The starting design is an antibody Fv whose heavy chain (HC) and light chain (LC) sit together on the MerR-type helix-turn-helix domain of TipA, a transcriptional activator from Streptomyces coelicolor.

Target sequence: MSYSVGQVAGFAGVTVRTLHHYDDIGLLVPSERSHAGHRRYSDADLDRLQQILFYRELGFPLDEVAALLDD

Starting design: VH: EVQLVESGGGLVQPGRSLRLSCTASGFTFSKADISWVRQAPGKGLEWVAEIPSESDDGHTEYAESVKGRFTISRDDSKSIVYLQMNSLRTEDTALYYCTRNRVTTSPSGSYYPDAMDVWGKGTTVTVSS VL: DIQMTQSPSSVSASVGDRVTITCRASQSVDSFLNWYQQKPGKAPKLLIYAASRLHSGVPSRFSGSGSGTDFTLTISSLQPEDFASYFCQQIEFMPLTFGGGTKVEME

Predicted starting complex, target first:
Amino acid sequence: MSYSVGQVAGFAGVTVRTLHHYDDIGLLVPSERSHAGHRRYSDADLDRLQQILFYRELGFPLDEVAALLDD
Amino acid sequence: EVQLVESGGGLVQPGRSLRLSCTASGFTFSKADISWVRQAPGKGLEWVAEIPSESDDGHTEYAESVKGRFTISRDDSKSIVYLQMNSLRTEDTALYYCTRNRVTTSPSGSYYPDAMDVWGKGTTVTVSS
Amino acid sequence: DIQMTQSPSSVSASVGDRVTITCRASQSVDSFLNWYQQKPGKAPKLLIYAASRLHSGVPSRFSGSGSGTDFTLTISSLQPEDFASYFCQQIEFMPLTFGGGTKVEME
């Protein structure tokens, strides 16, 4: 299943600009791009986003979340 | 030169409807994210709704206080954002601002955390018997 | 919803004073935090984005610091044009939320 940045933002309760930032810093890179170059997220990307948000809710800064998820 | 102009405010009775317009000029409208922010008399700022650019599929978001009653939409050919306000309540009385979220257009496509860098002067909505 | 608590709600100060305004988020918003200035009868103006980055044209006497839950806006030497209300805003999570504002007024 492939999702747009707007759909993912809606599912996750984060802003589109947050998802753009996560992509820019390499924390959550969308698996694909559409023919027009738009971000496309997979189910695996959504799973990673849920893990990111779990740690974010506990108060971890983004650079620590990246280290935790990538081990 | 970058400008947002709101219109369509007025005095309406509770339960009625009103449509606000926000006309944009001086920037690439189709790539911009637009929000409505309101301010009740003598009060702080409350975000109301946001419509991302069409490249982000135009997925709209709403404050819980207006969800189901307000609809934000855009017409990129006219550079206009609308806020359709149905079932108006007295607590919707406020000055309504249209805002542009910052748009990053770097060659690399880099995106900064956004801020409302352009605001209109607002249009007043008064909901009263 | 993420609540943004500003303090103080108002401060009386004189030209030349150092003014510090705080903003606390109910959960971490990392550096997704903006500051706005609003003068009476005017629309807000962006001062600071990403917690500490000055918007174009904003005087260097304004600075922002903090990350996570605790943020500070500092005016190092208050000028006459700085008497205004100041609002923080988080932008990581929906819905976007503003602090309740801090009014900086002449002593």

Binder residues carry HC or LC and are numbered sequentially along each chain; all others belong to the target. HC Glu50 and HC Asp114 form salt bridges with target Arg17, while the second HC loop reaches Val16, His20 and His38. The third LC loop pairs its backbone with Gly13 and Thr15, and LC Glu92 meets Tyr22 and Arg56. All structures and outcomes here come from prediction, not from an assay.

## HC 57 and 111

Under HC Asp57→Glu/Tyr111→Phe, predicted binding is impaired. HC Asp57 rests on Ser4; the longer glutamate keeps a backbone hydrogen bond there and reaches His38 and Arg40. HC Phe111 retains the tyrosine's packing against Arg17 and His20 and adds His21, while HC His59 leaves Gly6. These mostly added contacts do not explain the decline, and the start remains the working design.

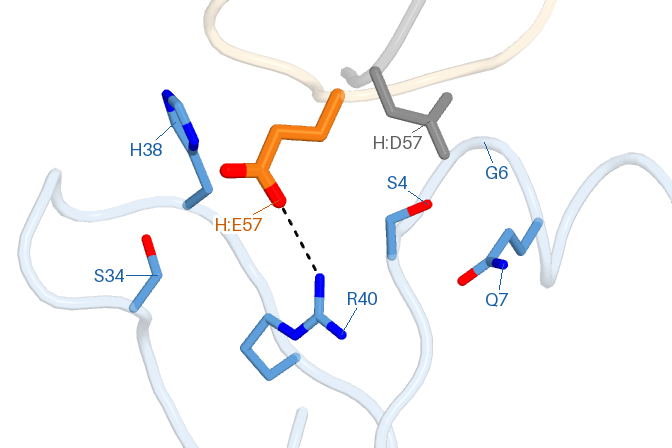
HC Asp57→Glu near target Ser4, His38 and Arg40, with the old side chain gray, the new one orange and target residues blue. Each close-up shows one of several predicted models, with close polar atoms joined by dashes; some don't hold up in repeat predictions, and the text doesn't count them.

## HC 111, LC 32 and 92

Under HC Tyr111→His with LC Phe32→His/Glu92→His, predicted affinity moves sharply downward. The mutant cannot be placed reliably, so its contacts are unknown. Losing the rings that lie against Arg17 and His21, along with the charge facing Arg56, may be more than histidines can make up for. The swaps are dropped.

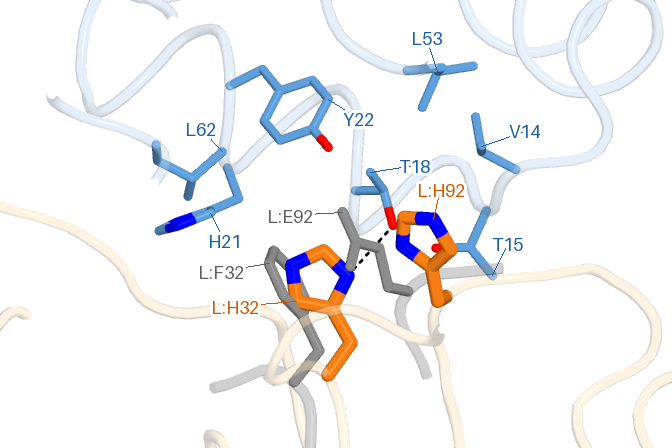
LC Glu92→His/Phe32→His near target Thr18, His21 and Tyr22.

## HC 52 and 111

Modelled engagement by the HC Pro52→Asn/Tyr111→Phe mutant intensifies. HC Asn52 settles against Val16, which the proline only grazes, and HC Asp57 gains a hydrogen bond to His38. HC Phe111 gives up Arg17 and His20 for a faint touch on Asp24. A better-seated second HC loop may be responsible, though neither swap is isolated. This becomes the working design.

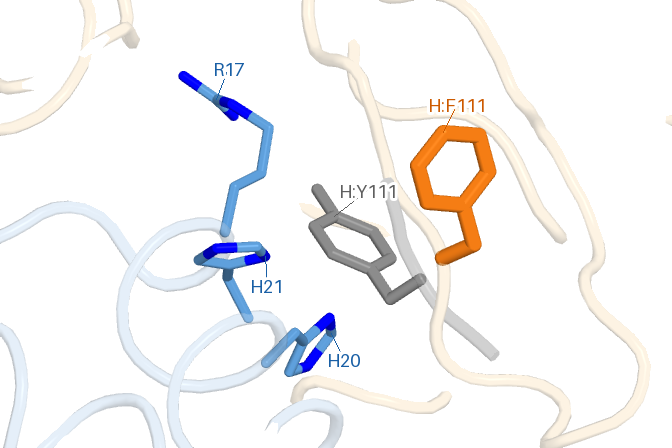
HC Tyr111→Phe near target Arg17, His20 and His21.

## HC 101, 110 and 112

With HC Asn101→His/Ser110→Gly/Tyr112→Leu, computed binding is improved. In the working design HC Asn101 simply lies against Arg17, whereas histidine also hydrogen-bonds to it. HC 110 and 112 make no lasting target contact before or after. A neutral imidazole can accept a hydrogen bond from arginine, which plausibly helps, but the other swaps could matter through loop shape. All three are kept.

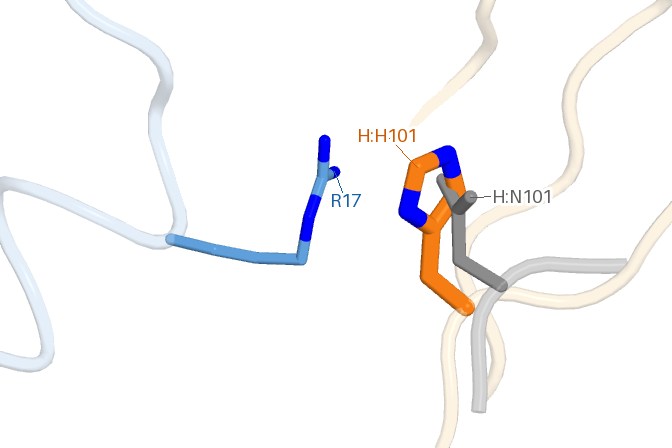
HC Asn101→His beside target Arg17.

## HC 55 and 111

Under HC Ser55→Tyr/Phe111→Thr, expected affinity hardly moves. HC Tyr55 loses the serine's backbone hydrogen bond to His38. HC Thr111 leaves His21 but stays on Asp24, adding a backbone hydrogen bond there, and its loop neighbours bond to His20 and Arg39. Gains and losses may cancel, and the working design stands.

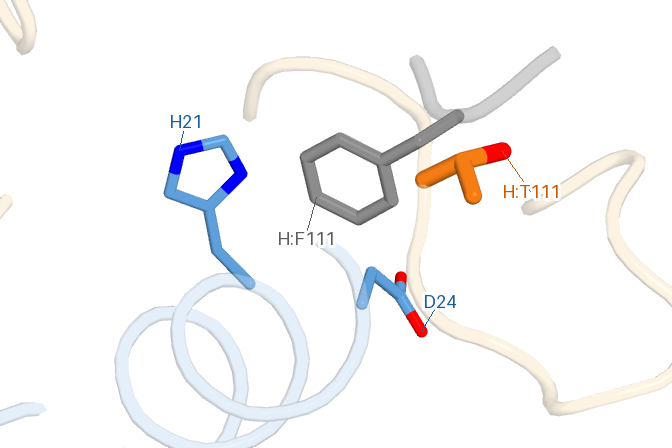
HC Phe111→Thr near target His21 and Asp24.

## LC 28, 32 and 92

Predicted engagement by the LC Ser28→Tyr/Phe32→Tyr/Glu92→Tyr mutant wanes. LC Tyr28 spreads over Arg56, Glu57 and Gly59, and LC Tyr32 bonds to His21 but leaves Leu62. LC Tyr92 keeps the glutamate's hydrogen bonds and reaches Leu53, yet cannot form its salt bridge with Arg56. Extra aromatic surface may be a poor exchange for that charge pair. None is kept.

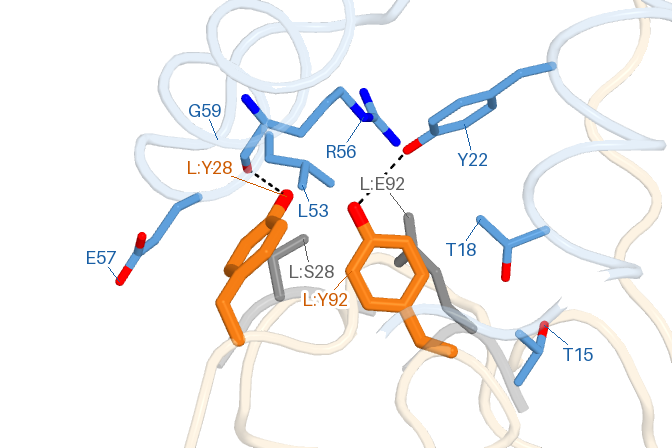
LC Glu92→Tyr/Ser28→Tyr near target Tyr22, Leu53, Arg56 and Glu57.

## HC 114 and LC 29

With HC Asp114→Glu and LC Val29→Trp, modelled binding is severely impaired. HC Glu114 still pairs with Arg17, and LC Trp29, like the valine, only brushes Arg56. Nearby, however, HC His101 loses its hydrogen bond to Arg17, and LC Ser28 stops bonding to Arg56. Either larger side chain could be displacing its neighbours. Both are dropped.

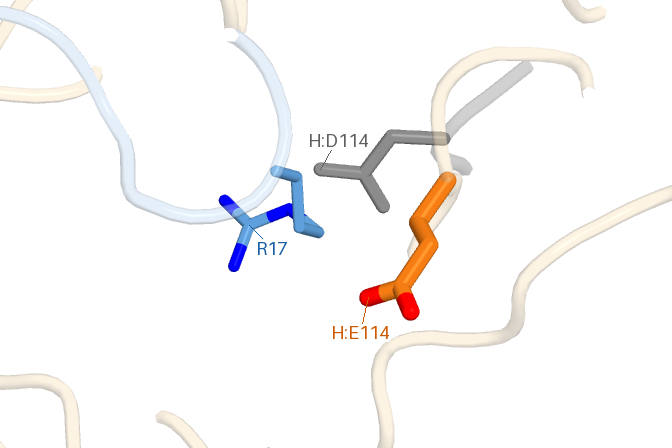
HC Asp114→Glu beside target Arg17.

## LC 94

Under LC Met94→Gln, computed affinity stays about level. Glutamine adds packing and a hydrogen bond at Val14, while the main-chain bond to Gly13 and the contact with Thr15 persist. The position seems to work chiefly through its backbone. The working design retains methionine.

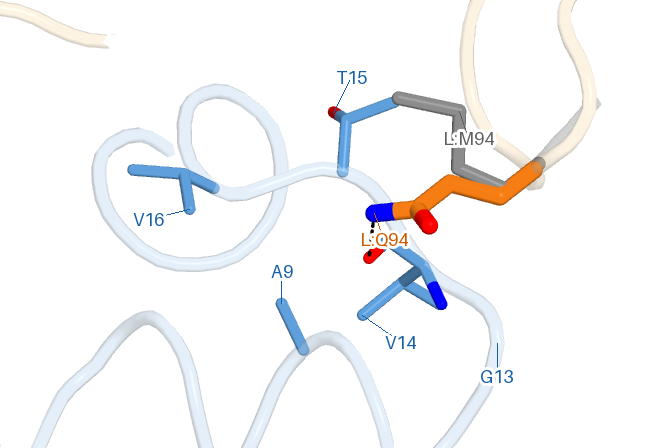
LC Met94→Gln near target Gly13, Val14 and Thr15.

## HC 101 and LC 32

The mutant with HC His101→Arg and LC Phe32→Leu is predicted to engage less strongly. HC Arg101 puts a positive charge beside Arg17 where histidine offers a hydrogen bond, and the salt bridge from HC Glu50 disappears. LC Leu32 keeps His21 but loses Leu62. Repulsion is a likely contributor, although the swaps are not separated. Neither is kept.

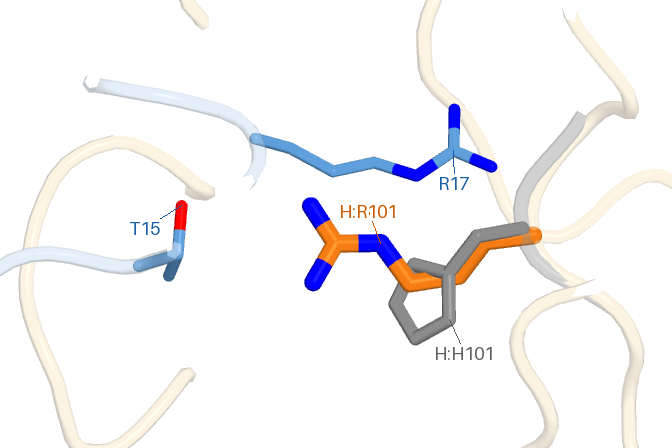
HC His101→Arg near target Thr15 and Arg17.

## HC 57

With HC Asp57→Glu alone, predicted binding is improved. Glutamate preserves the aspartate's hydrogen bond to His38, lies against that residue and forms a salt bridge with Arg40. Its extra reach apparently outweighs the loss of HC Ser55's backbone bond to His38, and it joins the working design. The same swap is part of the first, poorer mutant, so its value seems to depend on the surrounding sequence.

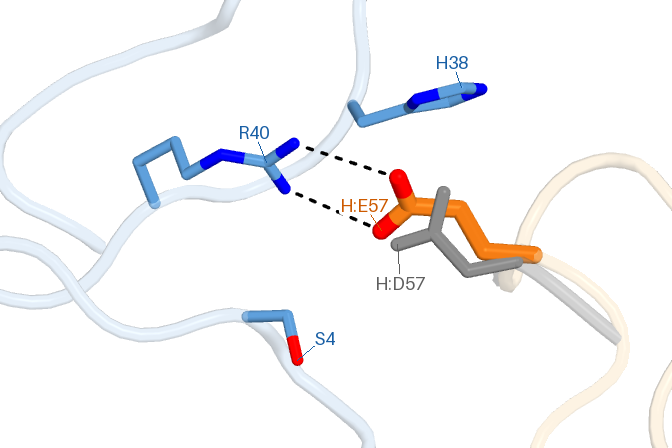
HC Asp57→Glu near target Ser4, His38 and Arg40.

## LC 91 and 94

Under LC Ile91→Val/Met94→Thr, modelled affinity moves upward. LC 91 only skims Thr15 and Thr18 in either form. LC Thr94 sheds the methionine's packing but holds the main-chain bond to Gly13, and HC His59 gains contact with Val16. Smaller side chains may let the binder settle better, but the contacts give no clear cause. Both swaps are carried forward.

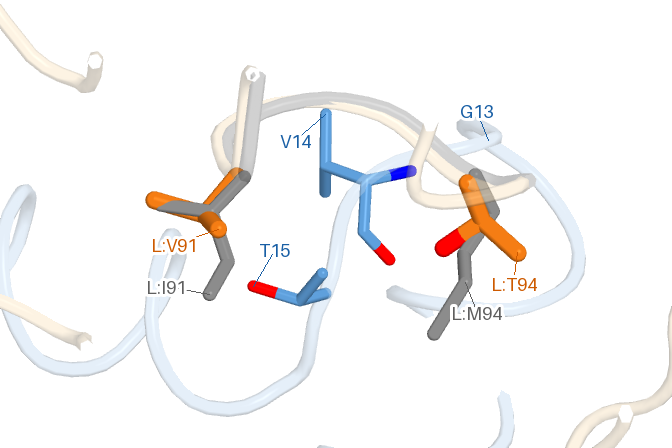
LC Met94→Thr/Ile91→Val near target Gly13, Val14 and Thr15.

## HC 31 and 105

Computed engagement by the HC Lys31→Asp/Thr105→Arg mutant intensifies. Neither position touches the target consistently, before or after, so the effect is presumably indirect. HC Pro113 takes over packing against His21 from HC Phe111, which now makes a backbone hydrogen bond to His21 and leans on Asp24. Both swaps enter the working design.

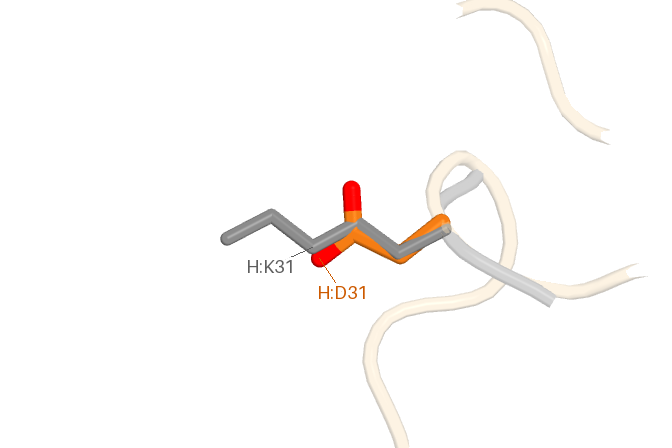
HC Lys31→Asp, with no target residue near enough to be drawn.

## HC 57 and 113

With HC Glu57→Thr/Pro113→Ser, expected binding is greatly impaired. The short threonine scarcely reaches His38, on which the glutamate rests, and serine loses the proline's contact with His21. HC Phe111 also loses its backbone bonds to His21 and Asp24. New contacts from HC Arg105 and HC Leu112 suggest that the loop rearranges without its rigid proline, though either swap could cause the fall. Both are dropped.

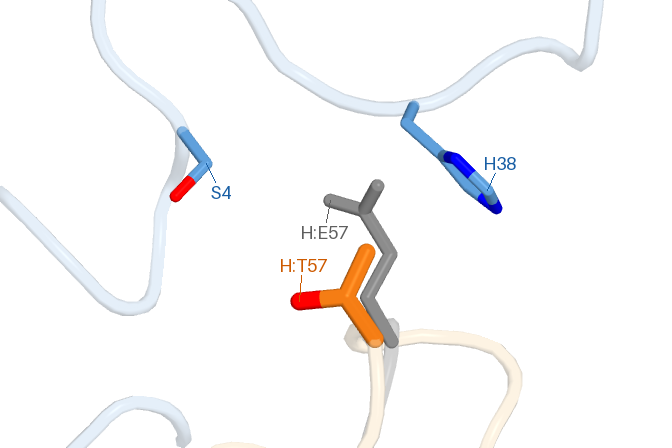
HC Glu57→Thr near target Ser4 and His38.

## HC 102 and 106

Under HC Arg102→Ser/Ser106→Val, predicted affinity moves downward. Neither the old nor the new residues hold the target, yet HC Phe111 again loses its backbone bonds. HC Arg105 pairs with Asp24 but also approaches the like charge of Arg39. A shift in the loop is a reasonable inference, and the working design stands.

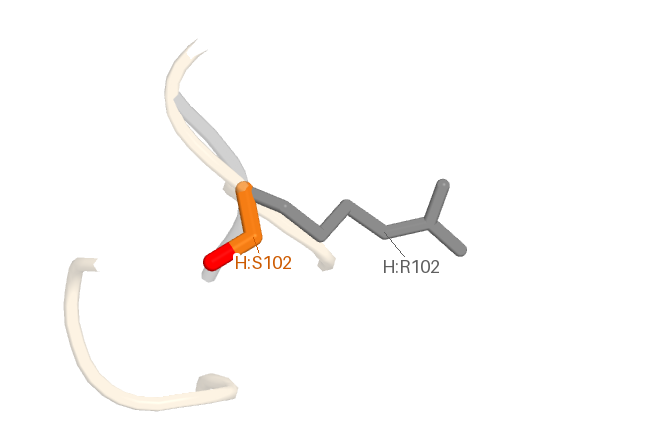
HC Arg102→Ser, with no target residue within drawing range.

## HC 55 and 114

Modelled engagement by the HC Ser55→Gln/Asp114→Gln mutant wanes. HC Gln114 offers Arg17 a neutral hydrogen bond in place of a salt bridge, and HC Gln55 trades the backbone bond to His38 for glancing contacts. Since that bond is lost elsewhere without a net penalty, the missing charge is the likelier cause. Neither swap is kept.

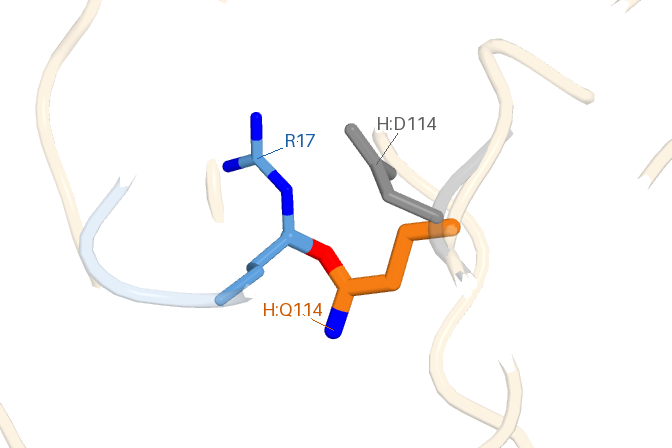
HC Asp114→Gln beside target Arg17.

## What the predictions favor

The best design carries HC Lys31→Asp/Pro52→Asn/Asp57→Glu/Asn101→His/Thr105→Arg/Ser110→Gly/Tyr111→Phe/Tyr112→Leu and LC Ile91→Val/Met94→Thr. It is predicted to bind far better than the start, with a confidently modelled interface.

Final design: VH: EVQLVESGGGLVQPGRSLRLSCTASGFTFSDADISWVRQAPGKGLEWVAEINSESDEGHTEYAESVKGRFTISRDDSKSIVYLQMNSLRTEDTALYYCTRHRVTRSPSGGFLPDAMDVWGKGTTVTVSS VL: DIQMTQSPSSVSASVGDRVTITCRASQSVDSFLNWYQQKPGKAPKLLIYAASRLHSGVPSRFSGSGSGTDFTLTISSLQPEDFASYFCQQVEFTPLTFGGGTKVEME

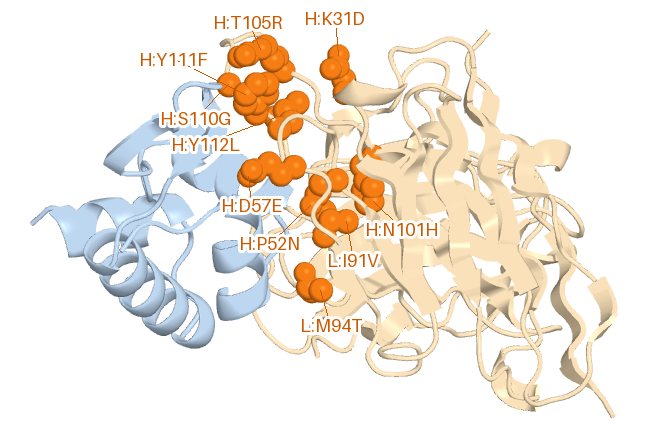
The final complex, with the target pale blue, the binder pale orange and side chains that differ from the start as orange spheres.

The predictions favor an acidic pocket around target Arg17, built from HC Asp33, Glu50 and Asp114, with histidine at HC 101 as a hydrogen-bonding partner. At His38 they favor the reach of glutamate at HC 57, the only gain traced to a single swap. HC Asn52, Asp56 and His59 cover Val16, while HC Phe111 and Pro113 hold the third loop against His21 and Asp24.

On the light chain, they favor an acid at LC 92 and a small polar residue at LC 28 facing Arg56, and a nonpolar ring at LC 32 against His21 and Leu62. LC 94 accepts varied side chains while its backbone pairs with Gly13.

The changes to avoid, each inferred from combined swaps, are a positive charge beside Arg17, a longer or neutral residue at HC 114, loss of the acid at LC 92, bulk at LC 29, and shortening HC 57 while removing HC Pro113. Loop positions away from the target also deserve care, since swaps there move predicted binding in both directions.